# Mutating a minibinder against a Burkholderiales cyclic nucleotide-binding protein

The target is a cyclic nucleotide-binding domain-containing protein from Burkholderiales, and the sequence used may be just one domain of it. The site is a largely helical, hydrophobic surface bordered by loops and charged residues. An 87-residue minibinder lies against it with two helices. Every structure and binding outcome here is computed from modelled interfaces, and none is measured.

Target sequence: MPLFRRPPASRASPTLRDWTPRIVDVLLRMPAWLRLGKTEARILAGYMDIQFVPAGIVFIRQDDPTHADGMMLLLDGEVSVEKSANQQADSLVVSIAQPGALLGEMGILNDAPRSASCVAYTDVVLALLTREALERLVSEFPPVAAKLALGIASRLAERLRSTSSKLSTLSQVTAAMHPTLDASTLAGGLKRNKARRQ

Starting binder: RRRRRRRRDDDDDDDDDEDEFMEREFHEIFRKMDKMLEKDRKLLEKLEKDDDDSPETREQYEKVERPYERILKVRKFLQRLFRAQFA

Predicted complex (target, then binder):
């Protein structure tokens, strides 16, 4: 089990709360790409486990080879999303995620390594959907699983389209700044040839 | 024709509308993902044809291949769900 698993309800009052209404509320406020009705949101919430993460704790690690943790829905608190160019280099804060954010959703469908680290910026409350729970949802409530998977896939496609556009722009800028790195510049001239004014 | 009559005691229309909506959503995401896969596939084929084993070409190849494989896995997962729902 992930280190984020809460102990049994032996802790004080926060561990005794029913978080299902909060999960449903957050799910119903999701962007239009996740079109769940109230009943469907309650069903999905029943497959999620509540995780409490104290401020400062890293609960998703970039490039972690394990994928058993699944997808997390931020119910309360703020999360620092951080990336580094390599595993040991300086990390940069990419964003501060707010309640309603999905974390780790990119890998639940495709087993990809985590693309960023997530650090609790404040104390946070998460709803965890494991890969195993997703497969149970697929088996037991296929229409709900389909809506969730379509929503995640739409986010994935949009992020990859956005990233691909940025990488293409950076490649064009890099080629313009370093023409000797572009093998075609040896035959066609500098960063831009005769077509740059068209 | 934009007639707005809903009979609340006929749930069959609501189920059919949701099924049609969901099927359309699958088709739309398939179209988007298949376009992305085709673009990346062509780029990978071009990089393979260049006969350039330089570290820079290998790095560029991997930067395209990783997203390609990730999209492909999601596409296959969605196909499985589509068949379970509509086959």
């Amino acid at each position: 089990m992930p280190l984020f698993r809460r102990p049994p309800a032996s802790r004080a009052s926060p561990t005794l709360r029913d978080w299902t209404p909060r999960i449903v509320d957050v799910l119903l406020r999701m962007p239009a790409w996740l079109r769940l009705g109230k009943t469907e949101a309650r069903i999905l919430a029943g497959y999620m486990d509540i995780q409490f993460v104290p401020a400062g704790i890293v609960f998703i690690r970039q490039d972690d080879p394990t994928h058993a943790d699944g997808m997390m829905l931020l119910l309360d608190g703020e999360v620092s999303v951080e990336k580094s160019a390599n595993q040991q280099a300086d990390s940069l804060v990419v964003s501060i995620a707010q309640p309603g954010a999905l974390l780790g959703e990119m890998g639940i469908l495709n087993d990809a390594p985590r693309s960023a680290s997530c650090v609790a910026y404040t104390d946070v409350v998460l709803a965890l959907l494991t890969r195993e729970a997703l497969e149970r949802l697929v088996s037991e409530f296929p229409p709900v699983a389909a809506k969730l998977a379509l929503g995640i896939a739409s986010r994935l496609a949009e992020r990859l389209r956005s990233t691909s556009s940025k990488l293409s722009t950076l490649s064009q800028v890099t080629a313009a700044m370093h023409p000797t790195l572009d093998a075609s510049t040896l035959a066609g001239g500098l960063k831009r040839n005769k077509a740059r004014r068209q | 024709r934009r007639r707005r009559r809903r009979r609340r005691d006929d749930d069959d229309d609501d189920d059919d509308d949701e099924d049609e909506f969901m099927e359309r959503e699958f088709h739309e995401i398939f179209r988007k993902m298949d376009k992305m896969l085709e673009k990346d596939r062509k780029l990978l084929e071009k990089l393979e044809k260049d006969d350039d084993d330089s570290p820079e070409t290998r790095e560029q190849y991997e930067k395209v291949e990783r997203p390609y494989e990730r999209i492909l896995k999601v596409r296959k997962f969605l196909q499985r769900l589509f068949r379970a729902q509509f086959a």

The binder's first helix rests on target residues including A146, L150 and A153, while its second reaches L109, N110 and V138. Mutations always refer to the binder, and each mutant is built on and compared with the running best, initially the starting design.

## Mutant 1: E18T and L78F

Binder E18 forms a salt bridge with target K147 and lies near the like-charged E40. Binder L78 sits against A149, L150 and A153.

The mutant is a far poorer predicted binder, and the model cannot place it reliably. Threonine gives up the salt bridge, and phenylalanine may be too bulky against the target helix, but the two effects cannot be separated.

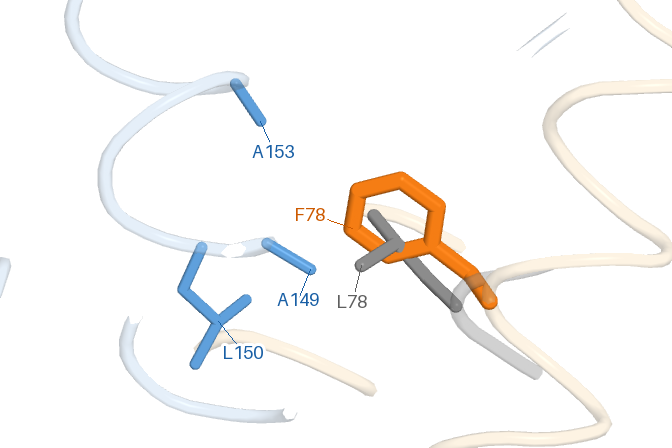
L78F beside target A149, L150 and A153, with the old side chain in gray, the new one in orange and target residues in blue. Each close-up shows one of several predicted models, with close polar atoms joined by dashes; some don't hold up in repeat predictions, and the text doesn't count them.

## Mutant 2: K32D and F77V

Binder K32 is close to another positive charge, target R161. Binder F77 contacts the hydrophobic L109, L134 and A149.

Together the mutations are expected to reduce affinity sharply, and no dependable pose emerges. Aspartate should complement R161, so the likelier problem is shrinking an aromatic ring to valine, though neither change is tested alone.

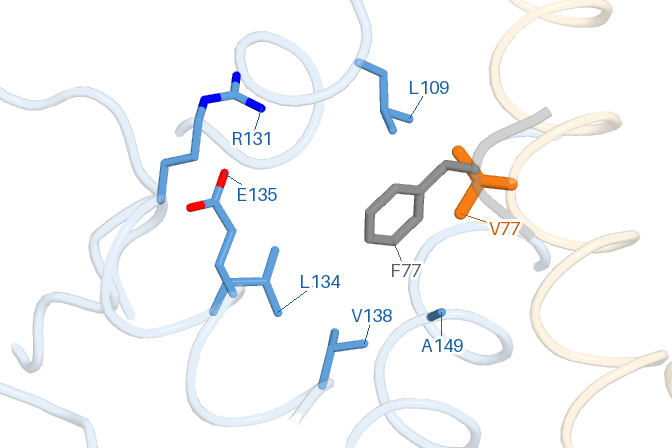
F77V with target L109, L134, E135, V138 and A149.

## Mutant 3: V74I and F77W

Binder V74 nestles among target L109, N110, A153 and L156, one helical turn from F77 and its contacts with L109, L134 and A149.

By the model, this mutant is less likely to bind. Its placement is uncertain, but enlarging two neighbouring side chains at once may crowd the interface.

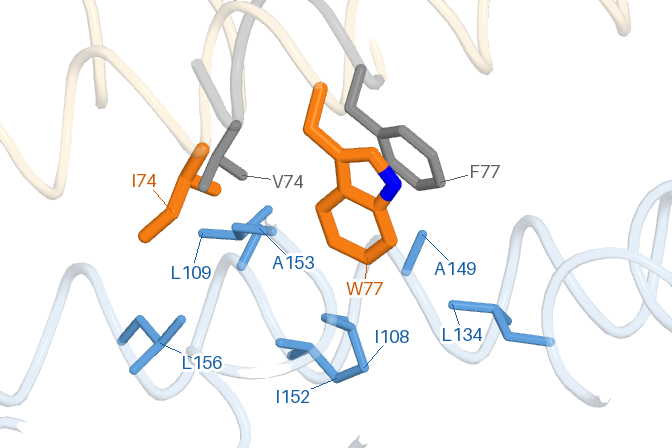
V74I and F77W among target L109, L134, A149, A153 and L156.

## Mutant 4: I29L

Binder I29 touches target A153. Leucine has the same size but branches farther from the backbone.

The result is a poorer predicted binder with no well-defined pose. Since hydrophobicity hardly changes, shape may matter here, although there are no contacts to confirm it.

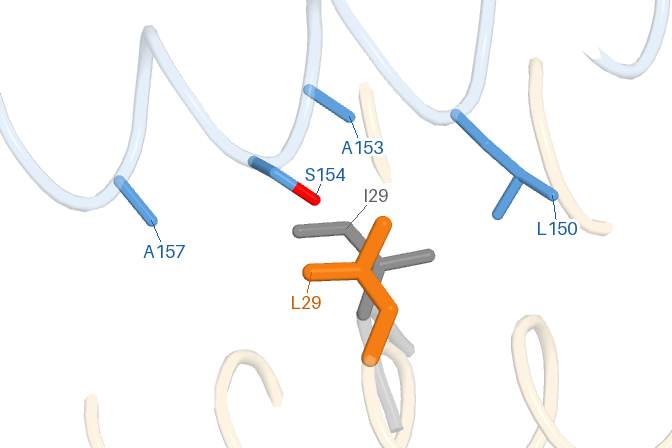
I29L facing target L150, A153, S154 and A157.

## Mutant 5: K32R and F77L

This pair keeps a positive charge at binder 32, near target R161, and removes the ring that meets L109, L134 and A149.

Affinity is expected to fall. The binder shifts, R32 remains near R161, and L77 only grazes L109 and A149. Binder P67 picks up target L160, while binder R70 loses A112. The thinner packing suggests that leucine underfills position 77, though K32R may contribute.

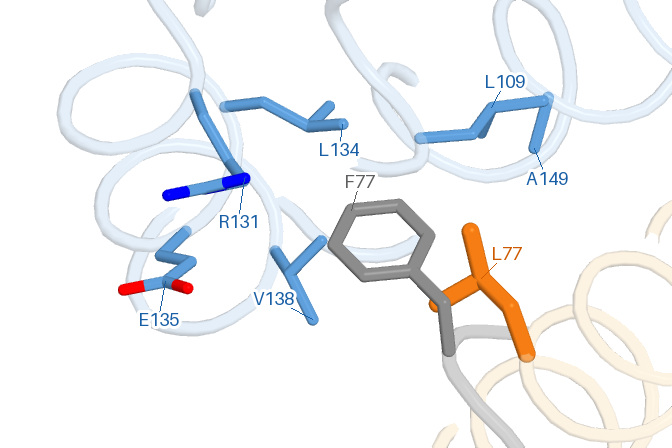
F77L with target L109, L134, E135, V138 and A149.

## Mutant 6: M22Q and L81F

Binder M22 lies across target A146, K147 and L150, and binder L81 rests on V138.

The model rates this mutant less likely to bind and finds no trustworthy arrangement for it. A polar amide on a mostly nonpolar patch could be responsible, as could the larger ring at 81.

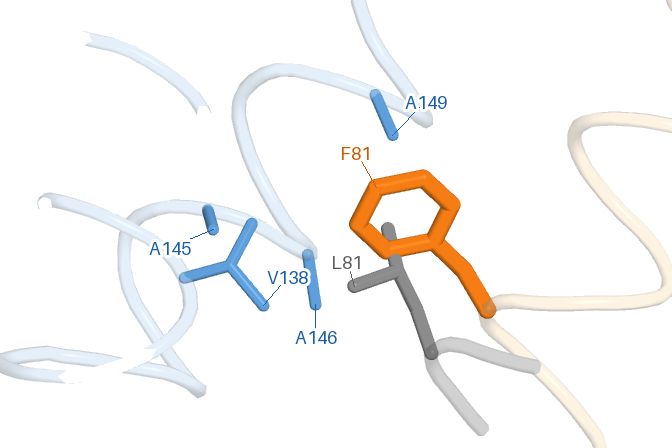
L81F near target V138, A145, A146 and A149.

## Mutant 7: V74N

Asparagine replaces the binder valine surrounded by target L109, N110, A153 and L156.

This single mutation makes a much poorer predicted binder, with no reliable pose. Burying an amide among mostly hydrophobic neighbours probably strips it of water without supplying enough hydrogen bonds in return.

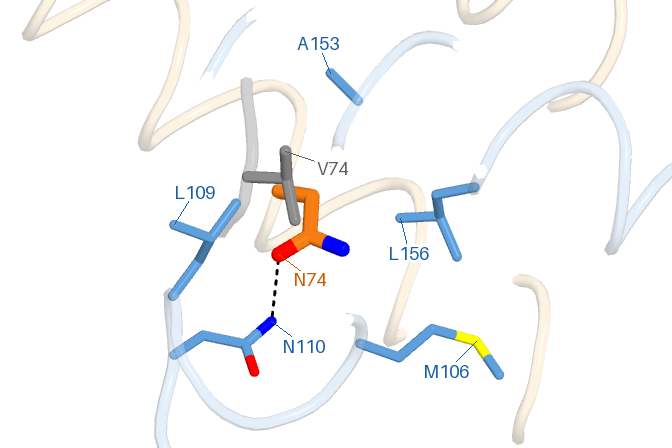
V74N amid target M106, L109, N110, A153 and L156.

## Mutant 8: E25R and A84I

Binder E25 only brushes target L150, and binder A84 makes no consistent contact.

The pair is expected to enhance affinity and becomes the running best. R25 lies against L150 and hydrogen bonds to the backbone of target W33, while I84 reaches P142. Both larger side chains appear to use previously unoccupied surface at the edge of the site, so neither can take sole credit.

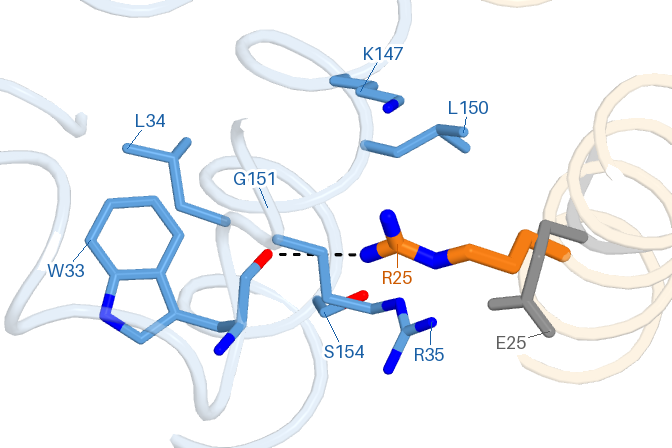
E25R with target W33, R35, K147, L150 and S154.

## Mutant 9: K73E

Binder K73 rests against N110 in a target loop, and the mutation reverses its charge.

The mutant is less likely to bind, by the model. E73 still touches N110, but binder L78 loses L150. Repulsion from nearby target D111 is possible, though the contacts do not establish a cause.

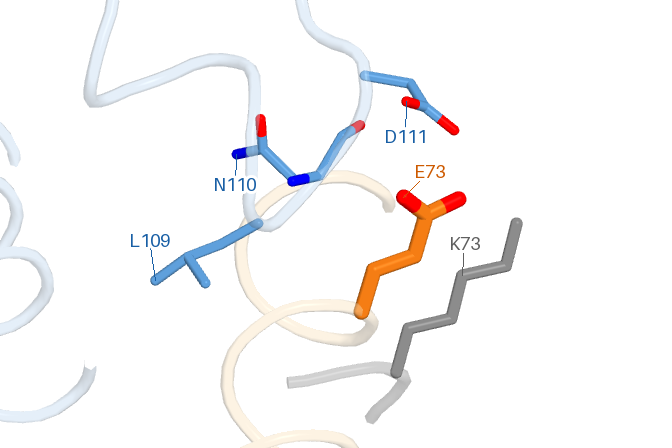
K73E beside target L109, N110 and D111.

## Mutant 10: D52Y and K73Y

Binder D52 sits in a loop with no regular target contact. K73, against target N110, now becomes aromatic.

A poorer predicted binder results. Y52 finds no partner, and Y73 touches both L109 and N110, but the pose moves and binder L78 loses A153. Both replacements at 73 remove a positive charge and accompany a lost L78 contact, hinting that lysine helps seat this helix. D52Y may also play a part.

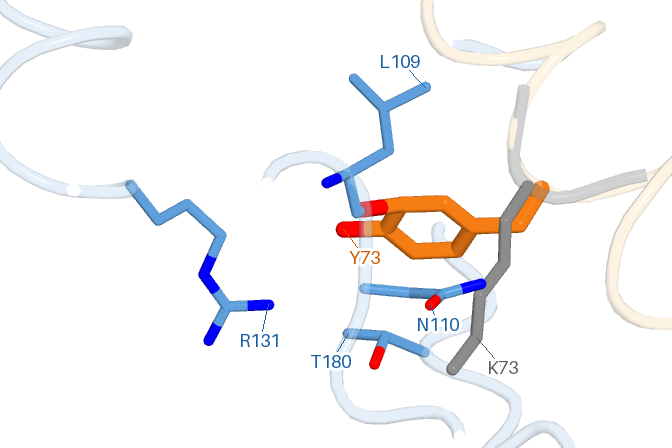
K73Y near target L109, N110 and R131, with the earlier binder overlaid on the mutant's pose.

## Mutant 11: M22L and P67L

Binder M22 covers target A146, K147 and L150 in the starting design. P67, within the second helix, has no lasting contact.

By the model, this mutant is more likely to bind, and it takes over as the running best. L22 touches K147, and L67 meets L160, T163 and S164. Binder L43 and K63 gain S171 and L167 respectively, although L78 loses L150. Replacing proline may regularize the helix and extend packing along the target, but its effect is not isolated from M22L.

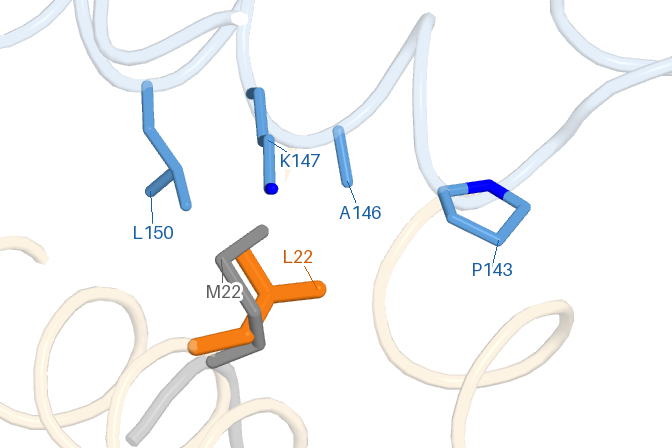
M22L against target P143, A146, K147 and L150.

## Mutant 12: F77Y

Tyrosine adds a hydroxyl to the binder ring that contacts target L109, L134 and A149.

The mutant is a better predicted binder and is carried forward. Y77 keeps L109 and hydrogen bonds to E135, while binder L43 loses S171 and L81 loses A145. Unlike valine, leucine or tryptophan, tyrosine preserves the original ring, and its polar tip probably suits the boundary between hydrophobic and acidic surface.

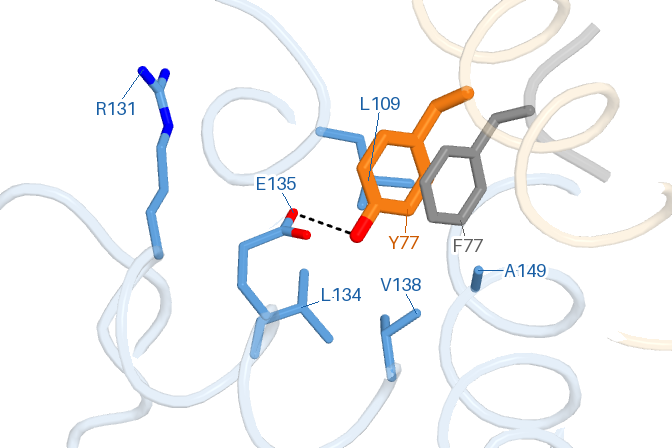
F77Y with target L109, L134, E135, V138 and A149.

## Mutant 13: L22S

In the running best, binder L22 sits on target P143 and A146. Serine is smaller and polar.

This change is expected to reduce affinity greatly. S22 holds no steady contact and the binder moves, breaking the salt bridge from E18 to target K147 and the contact from K73 to N110. Binder I84 gains V138. In keeping with the glutamine mutant, position 22 seems to need a sizeable hydrophobic anchor.

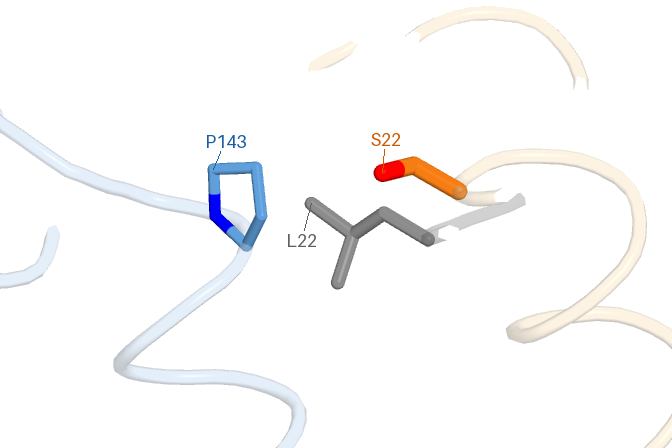
L22S near target P143, with the earlier binder overlaid on the mutant's pose.

## Mutant 14: D53E and L81Y

Binder D53 is a loop residue with no persistent target contact, and L81 leans on target V138.

The model finds this mutant far less likely to bind. E53 remains unengaged, while Y81 lands on P142, P143 and A146 in a shifted pose. Binder F30 and M33 gain contacts, but F26 loses A146, M36 loses A157 and V64 loses L167. As with phenylalanine, a ring at 81 may not fit leucine's space, although both were tested alongside other mutations.

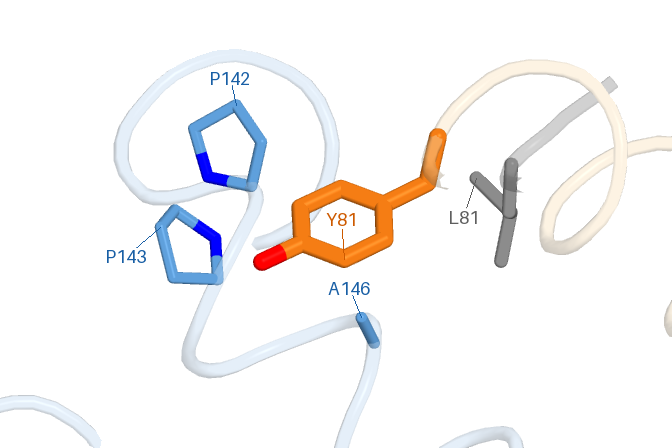
L81Y by target P142, P143 and A146, with the earlier binder overlaid on the mutant's pose.

## Mutant 15: R8S and S54R

Binder R8 and S54 both lie in loops, and neither stays in contact with the target.

Predicted affinity is essentially unchanged, so the running best stands. S8 remains free, while R54 touches and hydrogen bonds to target T174. Such an exposed, peripheral bond may offer little over bonding to water.

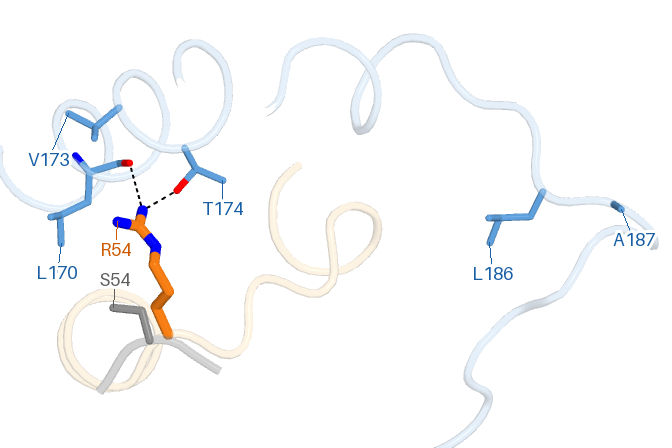
S54R near target L170, V173 and T174.

## Mutant 16: I29V and L43V

Binder I29 now contacts target L150 and A153, and binder L43 contacts L167 and S168. Both side chains are shortened.

The mutant is about as likely to bind, by the model, and is not carried forward. V29 retains only L150 and V43 only S168, so modest trimming seems tolerable. Valine shares isoleucine's branching near the backbone, which may explain the contrast with I29L, though that was tested on an earlier design.

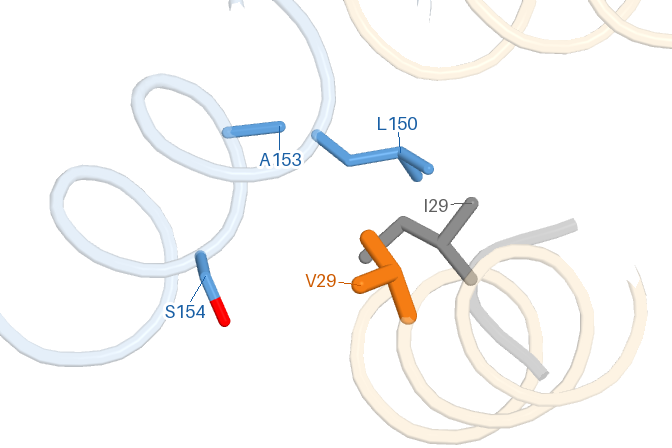
I29V facing target L150, A153 and S154.

## The final design

Mutant 12 is the overall best, combining M22L, E25R, P67L, F77Y and A84I. It is a far better predicted binder than the start, with a confidently modelled interface.

Final binder: RRRRRRRRDDDDDDDDDEDEFLERRFHEIFRKMDKMLEKDRKLLEKLEKDDDDSPETREQYEKVERLYERILKVRKYLQRLFRIQFA

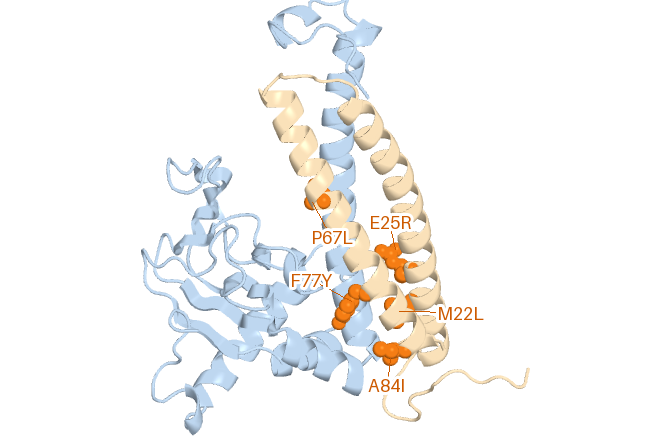
The whole final complex, with the target in pale blue, the binder in pale orange and side chains that differ from the start as orange spheres.

## What the target wants

The predictions favor continuous hydrophobic packing along the target helix from A146 to L167. Binder F26, I29, M36, L67, I71, V74 and L78 supply much of it, and L43, L47 and V64 extend it around L167. Single mutations give the clearest guidance: a substantial nonpolar side chain at 22, valine rather than asparagine at 74, isoleucine rather than leucine at 29, and tyrosine at 77 to reach both L109 and E135.

At the edges, the modelled interface pairs binder E18 with target K147 and binder R80 with target E135, and it prefers lysine at 73. Paired mutations support R25 near W33 and L150, I84 on P142, and leucine in place of proline at 67.

The predictions discourage polar residues at 22 and 74 and an acidic one at 73. With less certainty, they also disfavor rings at 78 and 81 and smaller or bulkier replacements for the ring at 77. An added contact is of little expected value if it is peripheral or comes with a shift that disrupts the central packing.